A protein surface made largely of loops presents a mixed chemical problem. Nonpolar side chains lie beside charged ones and beside exposed backbone groups, and a binder has to cover the first while leaving the others with suitable partners or access to water. The target here, dTDP-4-dehydrorhamnose 3,5-epimerase from Pseudomonadota, offered such a surface to a helical minibinder of 68 residues. All structures were computed, and every statement about binding is a prediction drawn from a modeled interface, with nothing measured.

Target sequence: MTIKVRKSIFTDILVLAPSRHIDDRGFFSESWNSRDMQVAGIQFNWVQENHSFSKSAGTIRGLHYQIPPHAQTKLVRCGRGSFKDIFVDIRMSSETYGQWGSEIISFDEGNQILVPEGFAHGFITLEPNTEIIYKCSDFYDPASEGTISYQDPDLSIDWGLSEKPTLVSPKDQNGLRFQDLISPFK

Starting binder sequence: SRRIILPLLRELALAIWDKDEEGAKRIIEKLKPYVNPKEAEVLEKMENQIFPFKFVPIQEFVRVMQEE

Predicted starting complex, target first:
């Protein structure tokens, strides 16, 4: 078996561990294999892959979603370093609506996280020179993009920050209050 | 105000989910007394653009409301 589903969170978030084949040169890993994903019950039409590089630890992106018909499922992995992946259940009929969770994703662990549509998604880098690579089930669409404030007091997300400065884009600094969210996800 | 507008927008989102055109139109009419002039402009665009059952106009309205 070339991939292990380690756990689920909020029912539909999946933490995955592709196998690594280690020798004196390092390792080889099929970081994604459509047949193994299909056997695990994961079958999406991946149309875009993104790569971010963050020089500093404490770089935040999020919380992002896209609304139908351009909703996105994301399969997220670490290329270098480590990050804390953050997800918020925004499915209006969910028993966990408005709850957030986190998972540490790292190069050393080799884990990945599947974040379905219906979740707002973000991360904070935990090391300098962190690379985050993810596949998307739909293209970036600016008109469909929504942003929830990473500092929302009702969500009260623990990014792991104390008083250290963080790098956050102007758009992500101006995210919507969660109480004002009209979620497009049922 | 937001206390009145937000519940109506939630009902509108449910009407869009249920593909209830007449319900959606009634909710848009209920919104009109509570919106400021800037919001009213966006609401008028919403009436013309929300069909066939789109969520983007609702999100655009919320963005304008947030700018207040």
């Amino acid at each position: 078996m070339t991939i292990k589903v380690r756990k689920s969170i909020f029912t539909d978030i999946l933490v995955l561990a592709p196998s690594r084949h280690i020798d004196d040169r390092g390792f080889f890993s099929e970081s994604w294999n459509s047949r193994d994903m299909q056997v695990a019950g994961i079958q999406f039409n991946w149309v875009q892959e993104n790569h971010s590089f963050s020089k500093s630890a404490g770089t935040i992106r999020g919380l992002h979603y896209q609304i139908p018909p351009h909703a996105q499922t994301k399969l997220v992995r670490c290329g270098r370093g480590s990050f804390k992946d953050i997800f918020v259940d925004i499915r209006m009929s969910s028993e966990t609506y408005g709850q957030w969770g986190s998972e540490i994703i790292s190069f050393d662990e080799g884990n990945q996280i599947l974040v379905p549509e219906g979740f707002a998604h973000g991360f904070i880098t935990l090391e300098p020179n962190t690379e985050i690579i993810y596949k998307c089930s739909d293209f970036y669409d600016p008109a469909s993009e929504g942003t929830i404030s990473y500092q929302d007091p009702d969500l009260s997300i623990d990014w792991g920050l104390s008083e250290k400065p963080t790098l956050v884009s102007p758009k992500d600094q101006n995210g919507l209050r969660f109480q004002d969210l009209i979620s497009p996800f049922k | 105000s937001r206390r009145i507008i937000l519940p109506l927008l939630r009902e509108l989102a449910l009407a869009i989910w249920d593909k209830d055109e007449e319900g959606a139109k009634r909710i848009i009419e209920k919104l009109k007394p509570y919106v400021n002039p800037k919001e009213a402009e966006v609401l008028e665009k919403m009436e013309n653009q929300i069909f066939p059952f789109k969520f983007v106009p609702i999100q655009e309205f919320v963005r304008v409301m947030q700018e207040e």

The binder initially met the target through its first and fourth helices. Helix 1 ran along the target's C-terminal stretch from D180 to K186, while helix 4 reached the target's Y65, I67, E145, G175 and L176 and shared I182 and P184 with helix 1. Each design was compared with the parent sequence, meaning the best one obtained up to that point.

The first design, R2→M, was predicted to bind worse. In helix 1, the binder's R2 had formed a salt bridge with the target's D180, and with methionine there the complex could not be modeled reliably. Methionine keeps a long, flexible chain but has no charge to offer a carboxylate, so loss of the ion pair was a plausible cause. The arginine was retained.

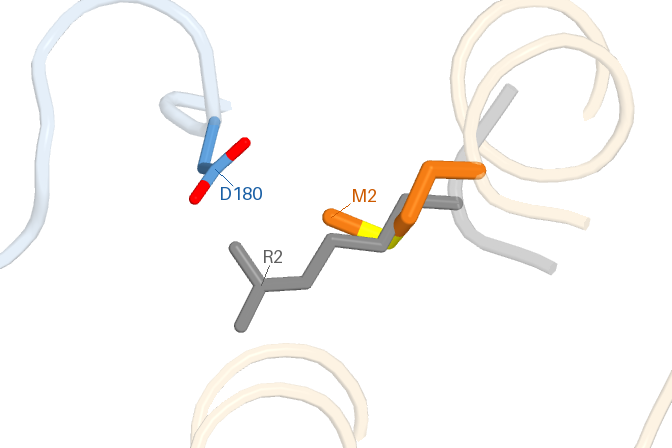
R2→M beside the target's D180, with the old side chain in gray, the new one in orange and target residues in blue. These views use one predicted model apiece and draw its polar contacts as dashes; the text follows the consensus of the predictions, so the two can differ.

With L14→E, predicted binding improved. The leucine, in helix 1, had made no consistent contact with the target, whereas the glutamate formed a salt bridge with the target's K186. An unengaged nonpolar group had thus become a partner for a nearby positive charge. This apparently outweighed a cost at the binder's W17, which lost its hydrogen bond to the backbone of the target's P184 and its contact with F185. The design became the parent sequence.

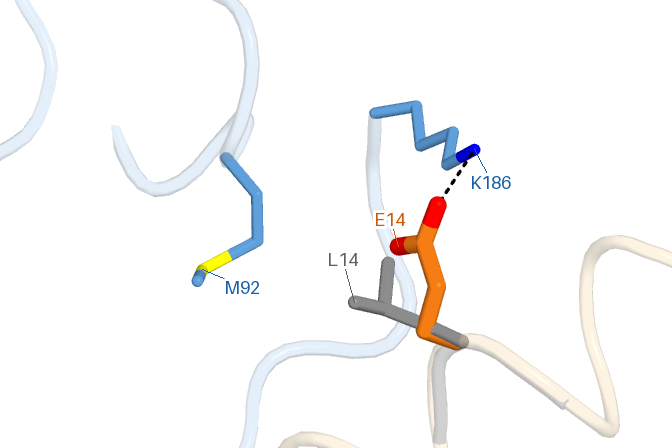
L14→E with the target's M92 and K186.

E11→K/K30→E left predicted binding essentially unchanged. These positions, in helices 1 and 2, had no persistent contact with the target before or after. The opposite charge reversals also preserved the binder's net charge, which may help explain the indifference. Neither was kept.

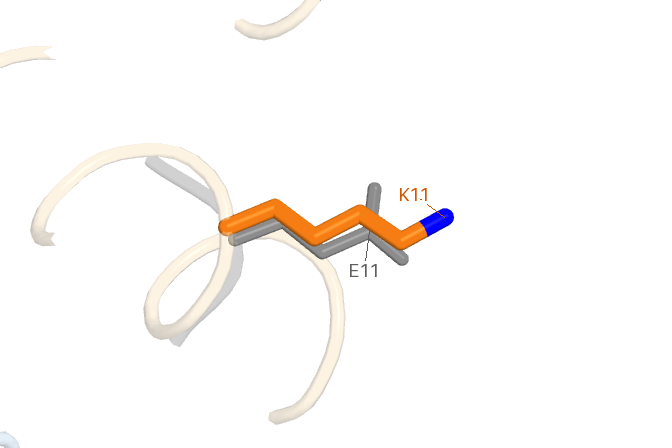
E11→K, with no target residue near enough to be drawn.

The F53→Y design was expected to be a weaker binder. Position 53 lay in a binder loop, and neither ring engaged the target steadily. The one difference at the interface was that the binder's W17 regained contact with the target's F185, so the contacts did not explain why an added hydroxyl was unfavorable. The parent sequence stood.

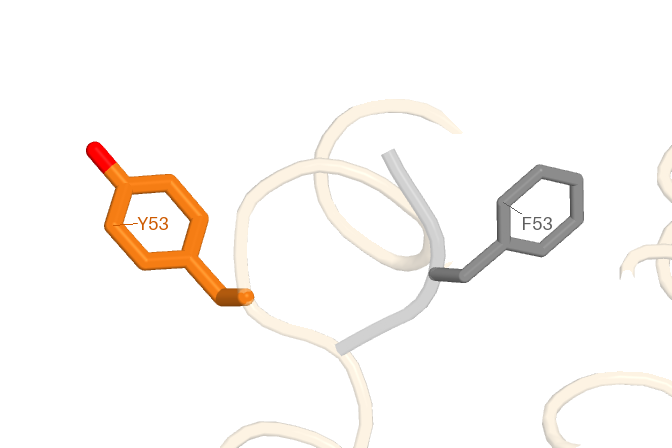
F53→Y, with the old binder laid onto the new pose and no target residue within drawing range.

A13→V/Q59→L was predicted to bind better. In helix 1, A13 had only grazed the target's I182 and S183, and valine extended this light contact to P184. In helix 4, Q59 had lain against the target's I67 while hydrogen bonding to Y65 and to the backbone of A143, S144 and E145. Leucine gave up those bonds and rested against I67 and S144.

Elsewhere, the binder's L6 gained contact with the target's I182, and W17 reached M92 and recovered its bond to the P184 backbone, although the binder's V56 lost contact with I67. Better nonpolar packing may have repaid the lost hydrogen bonds, whose net worth is often small because polar groups must shed water to form them. The comparison could not divide the credit between the substitutions, and both were carried forward.

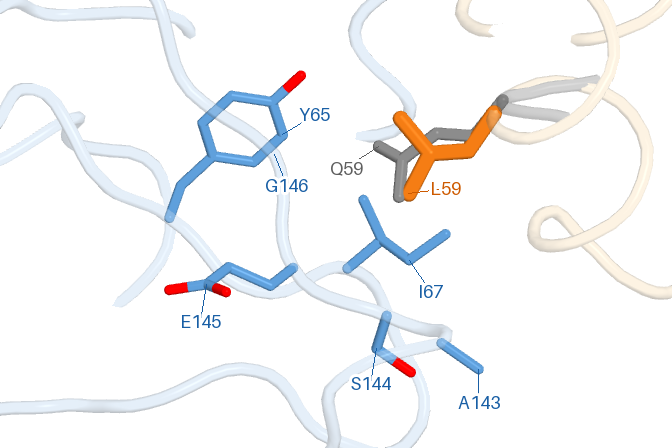
Q59→L among the target's Y65, I67, A143, S144, E145 and G146.

For L9→Y/V13→L, predicted binding was sharply reduced, and no dependable arrangement of the complex emerged. In the parent sequence, L9 lay against the target's I182, and V13, one helical turn along, brushed I182, S183 and P184. Enlarging both may have crowded helix 1 off this stretch, although either substitution could have been responsible alone. Both were discarded.

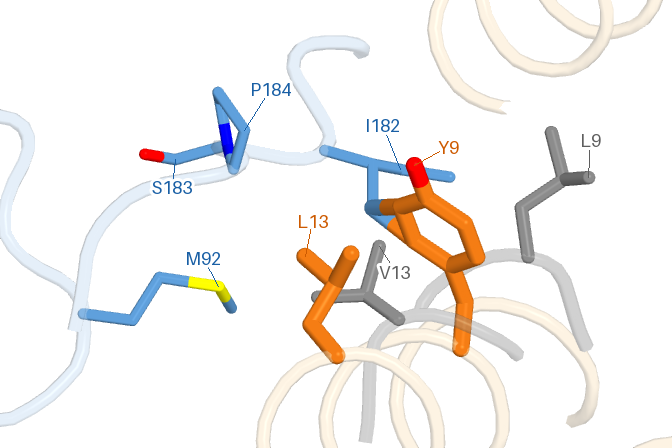
L9→Y/V13→L beside the target's M92, I182, S183 and P184.

The design carrying P7→S/N36→T was expected to be a stronger binder. Neither position 7 in helix 1 nor position 36 in a loop made lasting contact with the target in either form. Proline lacks the amide hydrogen needed for regular helical bonding, so its removal might have steadied the helix bearing L6 and L9. The contacts offered no explanation, however, and the substitutions were not tested separately. Both entered the parent sequence.

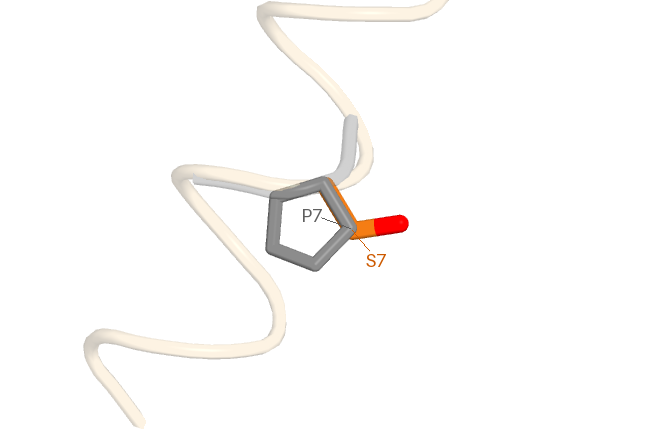
P7→S, which had no target residue close enough to show.

I58→L reduced predicted binding. Both the original isoleucine and the leucine, in helix 4, lay against the target's I182. Because these side chains are isomers, the difference presumably arose from shape: moving the branch one carbon farther from the backbone could alter the fit against the target or within the binder. Isoleucine stayed.

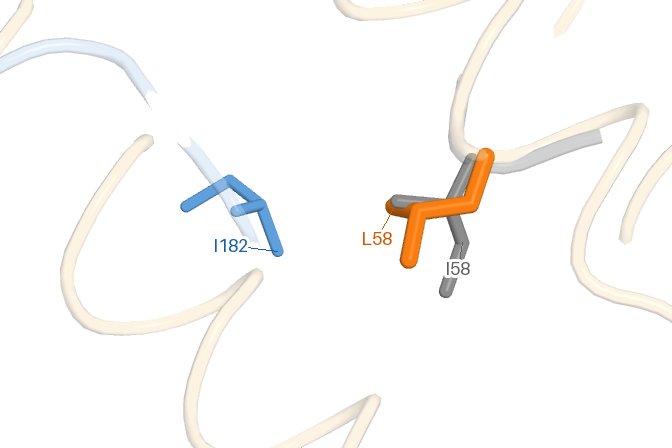
I58→L next to the target's I182.

After I16→Y, the binder was predicted to bind better. Neither residue at this helix 1 position held a steady contact with the target, and the binder's I58 actually eased away from the target's I182, leaving only a marginal touch. An effect on the binder's own packing was conceivable, but the interface contacts did not account for the gain. Y16 was adopted.

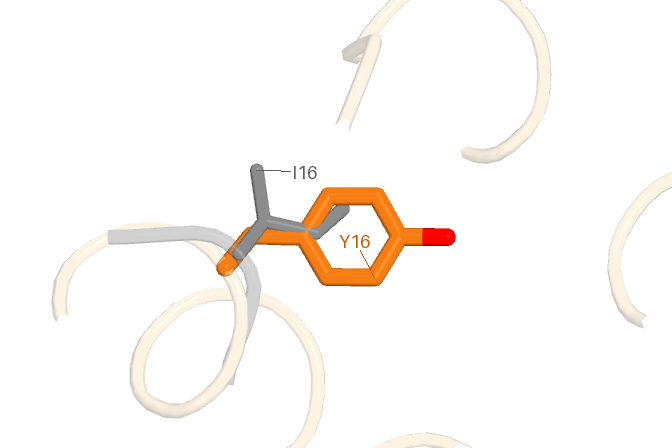
I16→Y, with no target residue sufficiently close to appear.

Predicted binding was about the same with R3→P/R63→K. Position 3, near the start of helix 1, remained out of steady contact. In helix 4, R63 had donated hydrogen bonds to the backbone of the target's P142, A143 and E145, and lysine kept only the bond to E145. A positively charged donor therefore seemed adequate here even without arginine's broader reach, at least in this pairing. The parent sequence was left as it was.

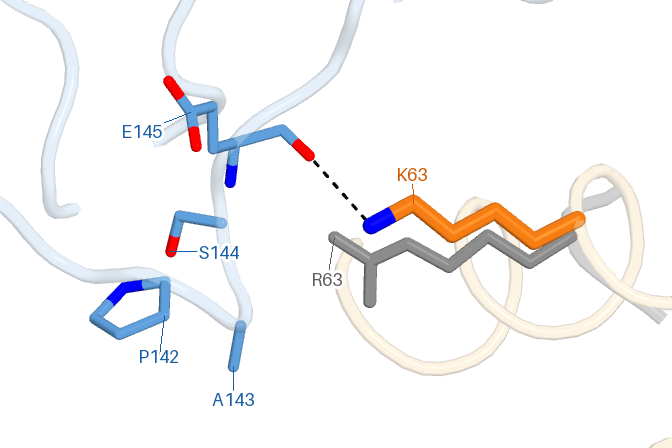
R63→K facing the target's P142, A143, S144 and E145.

L6→Y/R63→E was expected to be a much weaker binder. Tyrosine in helix 1 still covered the target's D180 and I182, as leucine had, but the binder's R2 lost its salt bridge to D180. Glutamate at position 63 made none of arginine's backbone hydrogen bonds and only skimmed the target's E145. Renewed packing of the binder's I58 against I182 did not compensate.

A carboxylate cannot donate to backbone carbonyls and would be repelled by E145, a reading consistent with the earlier tolerance of lysine. The bulky tyrosine might also have disturbed R2, so the loss could not be assigned to either substitution, and neither was retained.

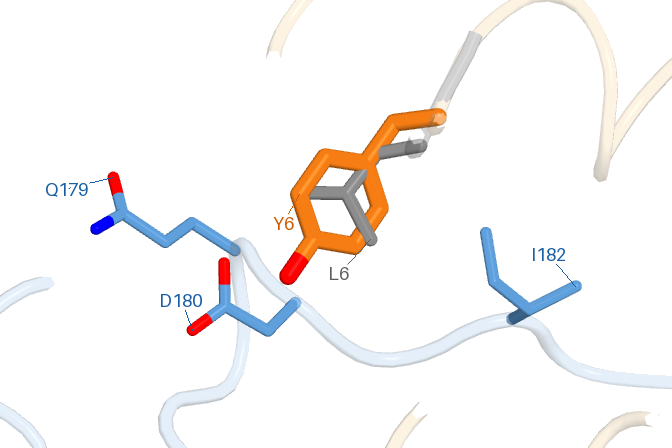
L6→Y alongside the target's Q179, D180 and I182.

The L9→I design was predicted to bind far worse. Isoleucine still touched the target's I182, but its neighbors in helix 1 came loose: L6 lost D180 and I182, and R10 lost a hydrogen bond to the backbone of the target's L181. In helix 4, F55 gained contacts with the target's I67 and I182, and Q66 bonded to the D180 backbone. The pattern suggested that branching close to the backbone at position 9 had shifted the binder into a less favorable seat. Leucine was kept.

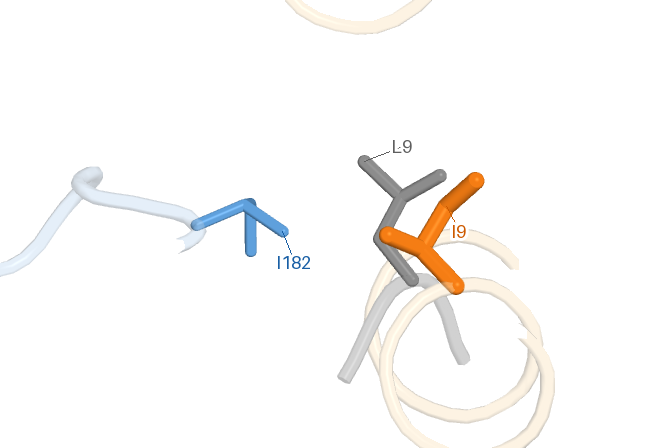
L9→I against the target's I182.

F51→H/F53→Y produced no appreciable change in predicted binding. Both loop positions stayed clear of steady contact with the target. F53→Y alone had been unfavorable in an earlier parent sequence, so either H51 or the intervening substitutions may have masked its effect, and the contacts could not distinguish these possibilities. The pair was not carried forward.

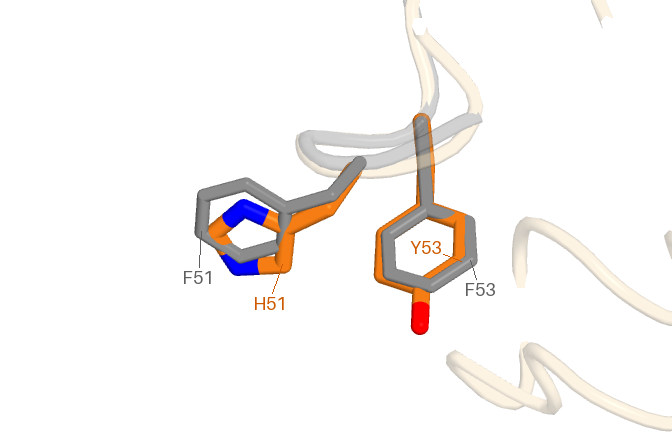
F51→H/F53→Y, with no target residue near enough to be included.

With R10→M/F55→H, predicted binding fell steeply. From helix 1, R10 had hydrogen bonded to the backbone of the target's Q179 and L181 while lying against I182. Methionine lost these interactions and touched the target's M92 instead. From helix 4, F55 had contacted the target's P68 and P184, whereas the smaller, more polar histidine kept only P184. Arginine is well suited to backbone carbonyls, as a phenyl ring is to proline, and either loss could have contributed. The parent sequence was retained.

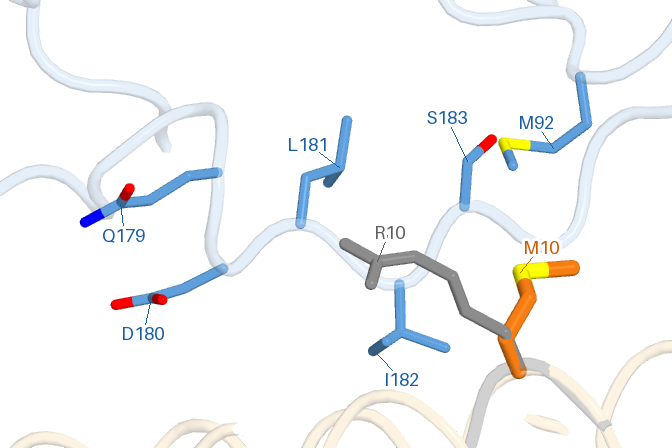
R10→M with the target's M92, Q179, D180, L181, I182 and S183.

V13→A/L59→Q, which restored the starting residues at both positions, was predicted to bind much worse. Alanine no longer reached the target's P184. Glutamine kept the contact with I67, gave up the packing against S144, and hydrogen bonded to Y65 and the E145 backbone. The binder's W17, D18 and I58 gained contacts with the target's F185, K186 and I182, respectively, but L6 and R10 both left I182, and R10 lost its bond to L181. The added polar interactions apparently could not make up for a looser helix 1, and V13 and L59 remained.

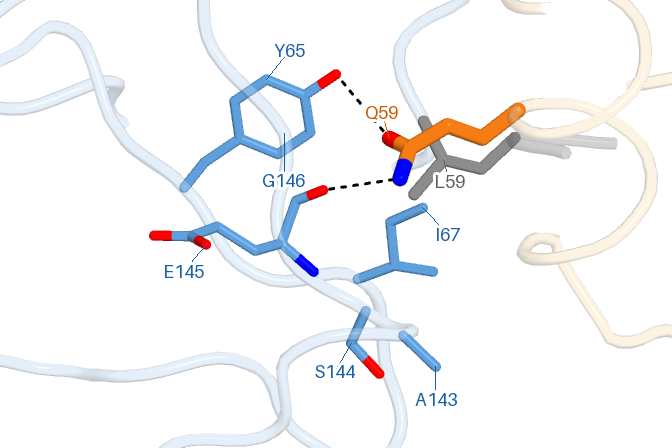
L59→Q amid the target's Y65, I67, A143, S144, E145 and G146.

V13→S also greatly reduced predicted binding. Serine lightly touched the same target residues as valine, I182, S183 and P184. Yet the binder's L6 lost I182, R10 lost its bond to L181, and W17 lost M92, while I58 settled back against I182. This single substitution showed that position 13 mattered despite its slight contact. Together with the alanine- and leucine-containing designs, it suggested that valine supplied the nonpolar volume needed to seat helix 1, and valine was kept.

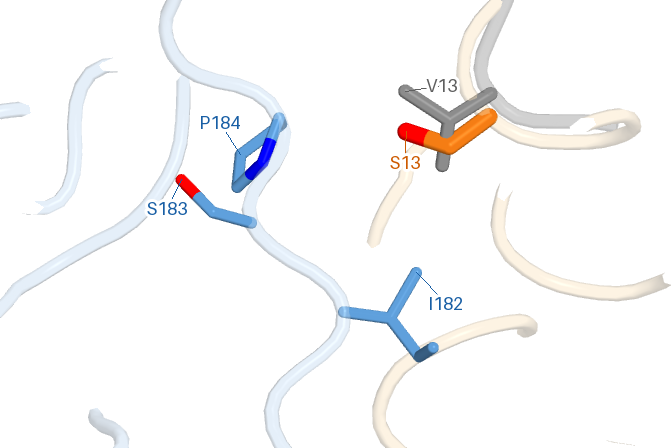
V13→S near the target's I182, S183 and P184.

The R10→F/W17→E design was expected to be a far weaker binder, and its placement on the target was uncertain. Phenylalanine could not reproduce the hydrogen bonds from R10 to the target's Q179 and L181. Glutamate lacked the broad indole of W17, which had covered the target's M92, P184 and K186 while that residue also bonded to the P184 backbone. Helix 1 had probably lost support at both positions, though their shares were unresolved, and the design was set aside.

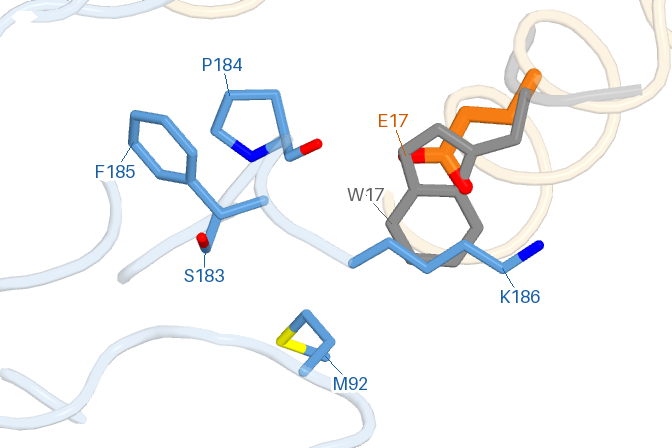
W17→E, with the variant laid onto the earlier design's pose, beside the target's M92, S183, P184, F185 and K186.

L9→V/I58→F was predicted to bind much worse and gave no trustworthy model of the complex. In the parent sequence, both positions faced the target's I182, L9 closely and I58 marginally. Valine shortened the first side chain and introduced the same early branching as isoleucine, while phenylalanine added a rigid ring at the second. Either could have spoiled the fit, since even isomeric replacements had been unfavorable at both positions. Neither was adopted.

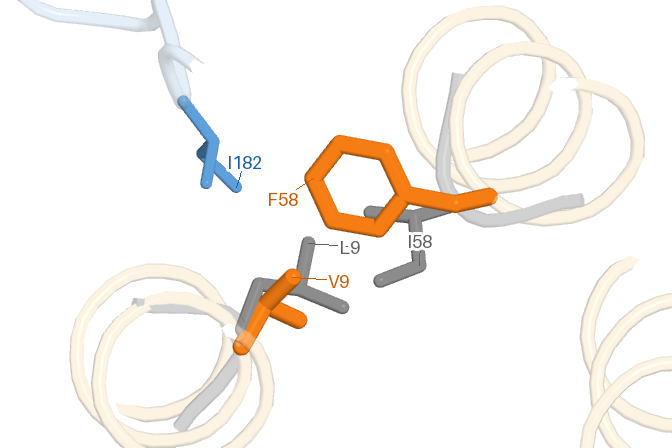
L9→V/I58→F around the target's I182.

The best design overall carried P7→S/A13→V/L14→E/I16→Y/N36→T/Q59→L. It was predicted to bind far better than the starting binder, and its interface was modeled with confidence.

Final binder sequence: SRRIILSLLRELVEAYWDKDEEGAKRIIEKLKPYVTPKEAEVLEKMENQIFPFKFVPILEFVRVMQEE

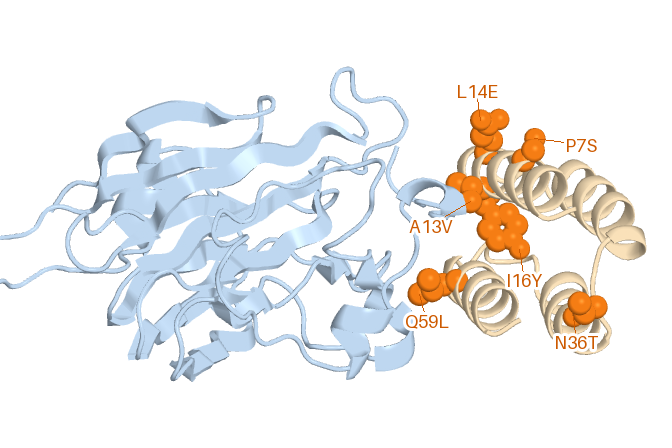
The whole final complex, with the target in pale blue, the binder in pale orange and side chains that differ from the start as orange spheres.

The predictions favored a closely fitted nonpolar center around the target's I182 and P184. On the binder, this meant leucine at 9, valine at 13 and isoleucine at 58, supported by L6 and V62. W17 and F55 supplied aromatic surfaces against the target's prolines, and V56 and L59 covered I67, although the evidence for W17, F55 and L59 came only from paired substitutions. Around this center, the favored designs placed arginine at 2 for the target's D180, arginine at 10 for the Q179 and L181 backbone, and a positive hydrogen-bond donor at 63 near E145. Q66 met the target's N174 and L176. Glutamate at 14 paired with K186 when introduced, though that bridge was not evident in the final model. S7, Y16 and T36 accompanied predicted gains without steady target contacts.

The predictions disfavored removing the charge at 2, changing the branching at 9 or 58, and placing a small polar residue at 13. Less directly, they argued against an acid at 63, the loss of arginine at 10, and extra bulk facing the target's I182, where exact shape appeared to matter more than hydrophobicity alone.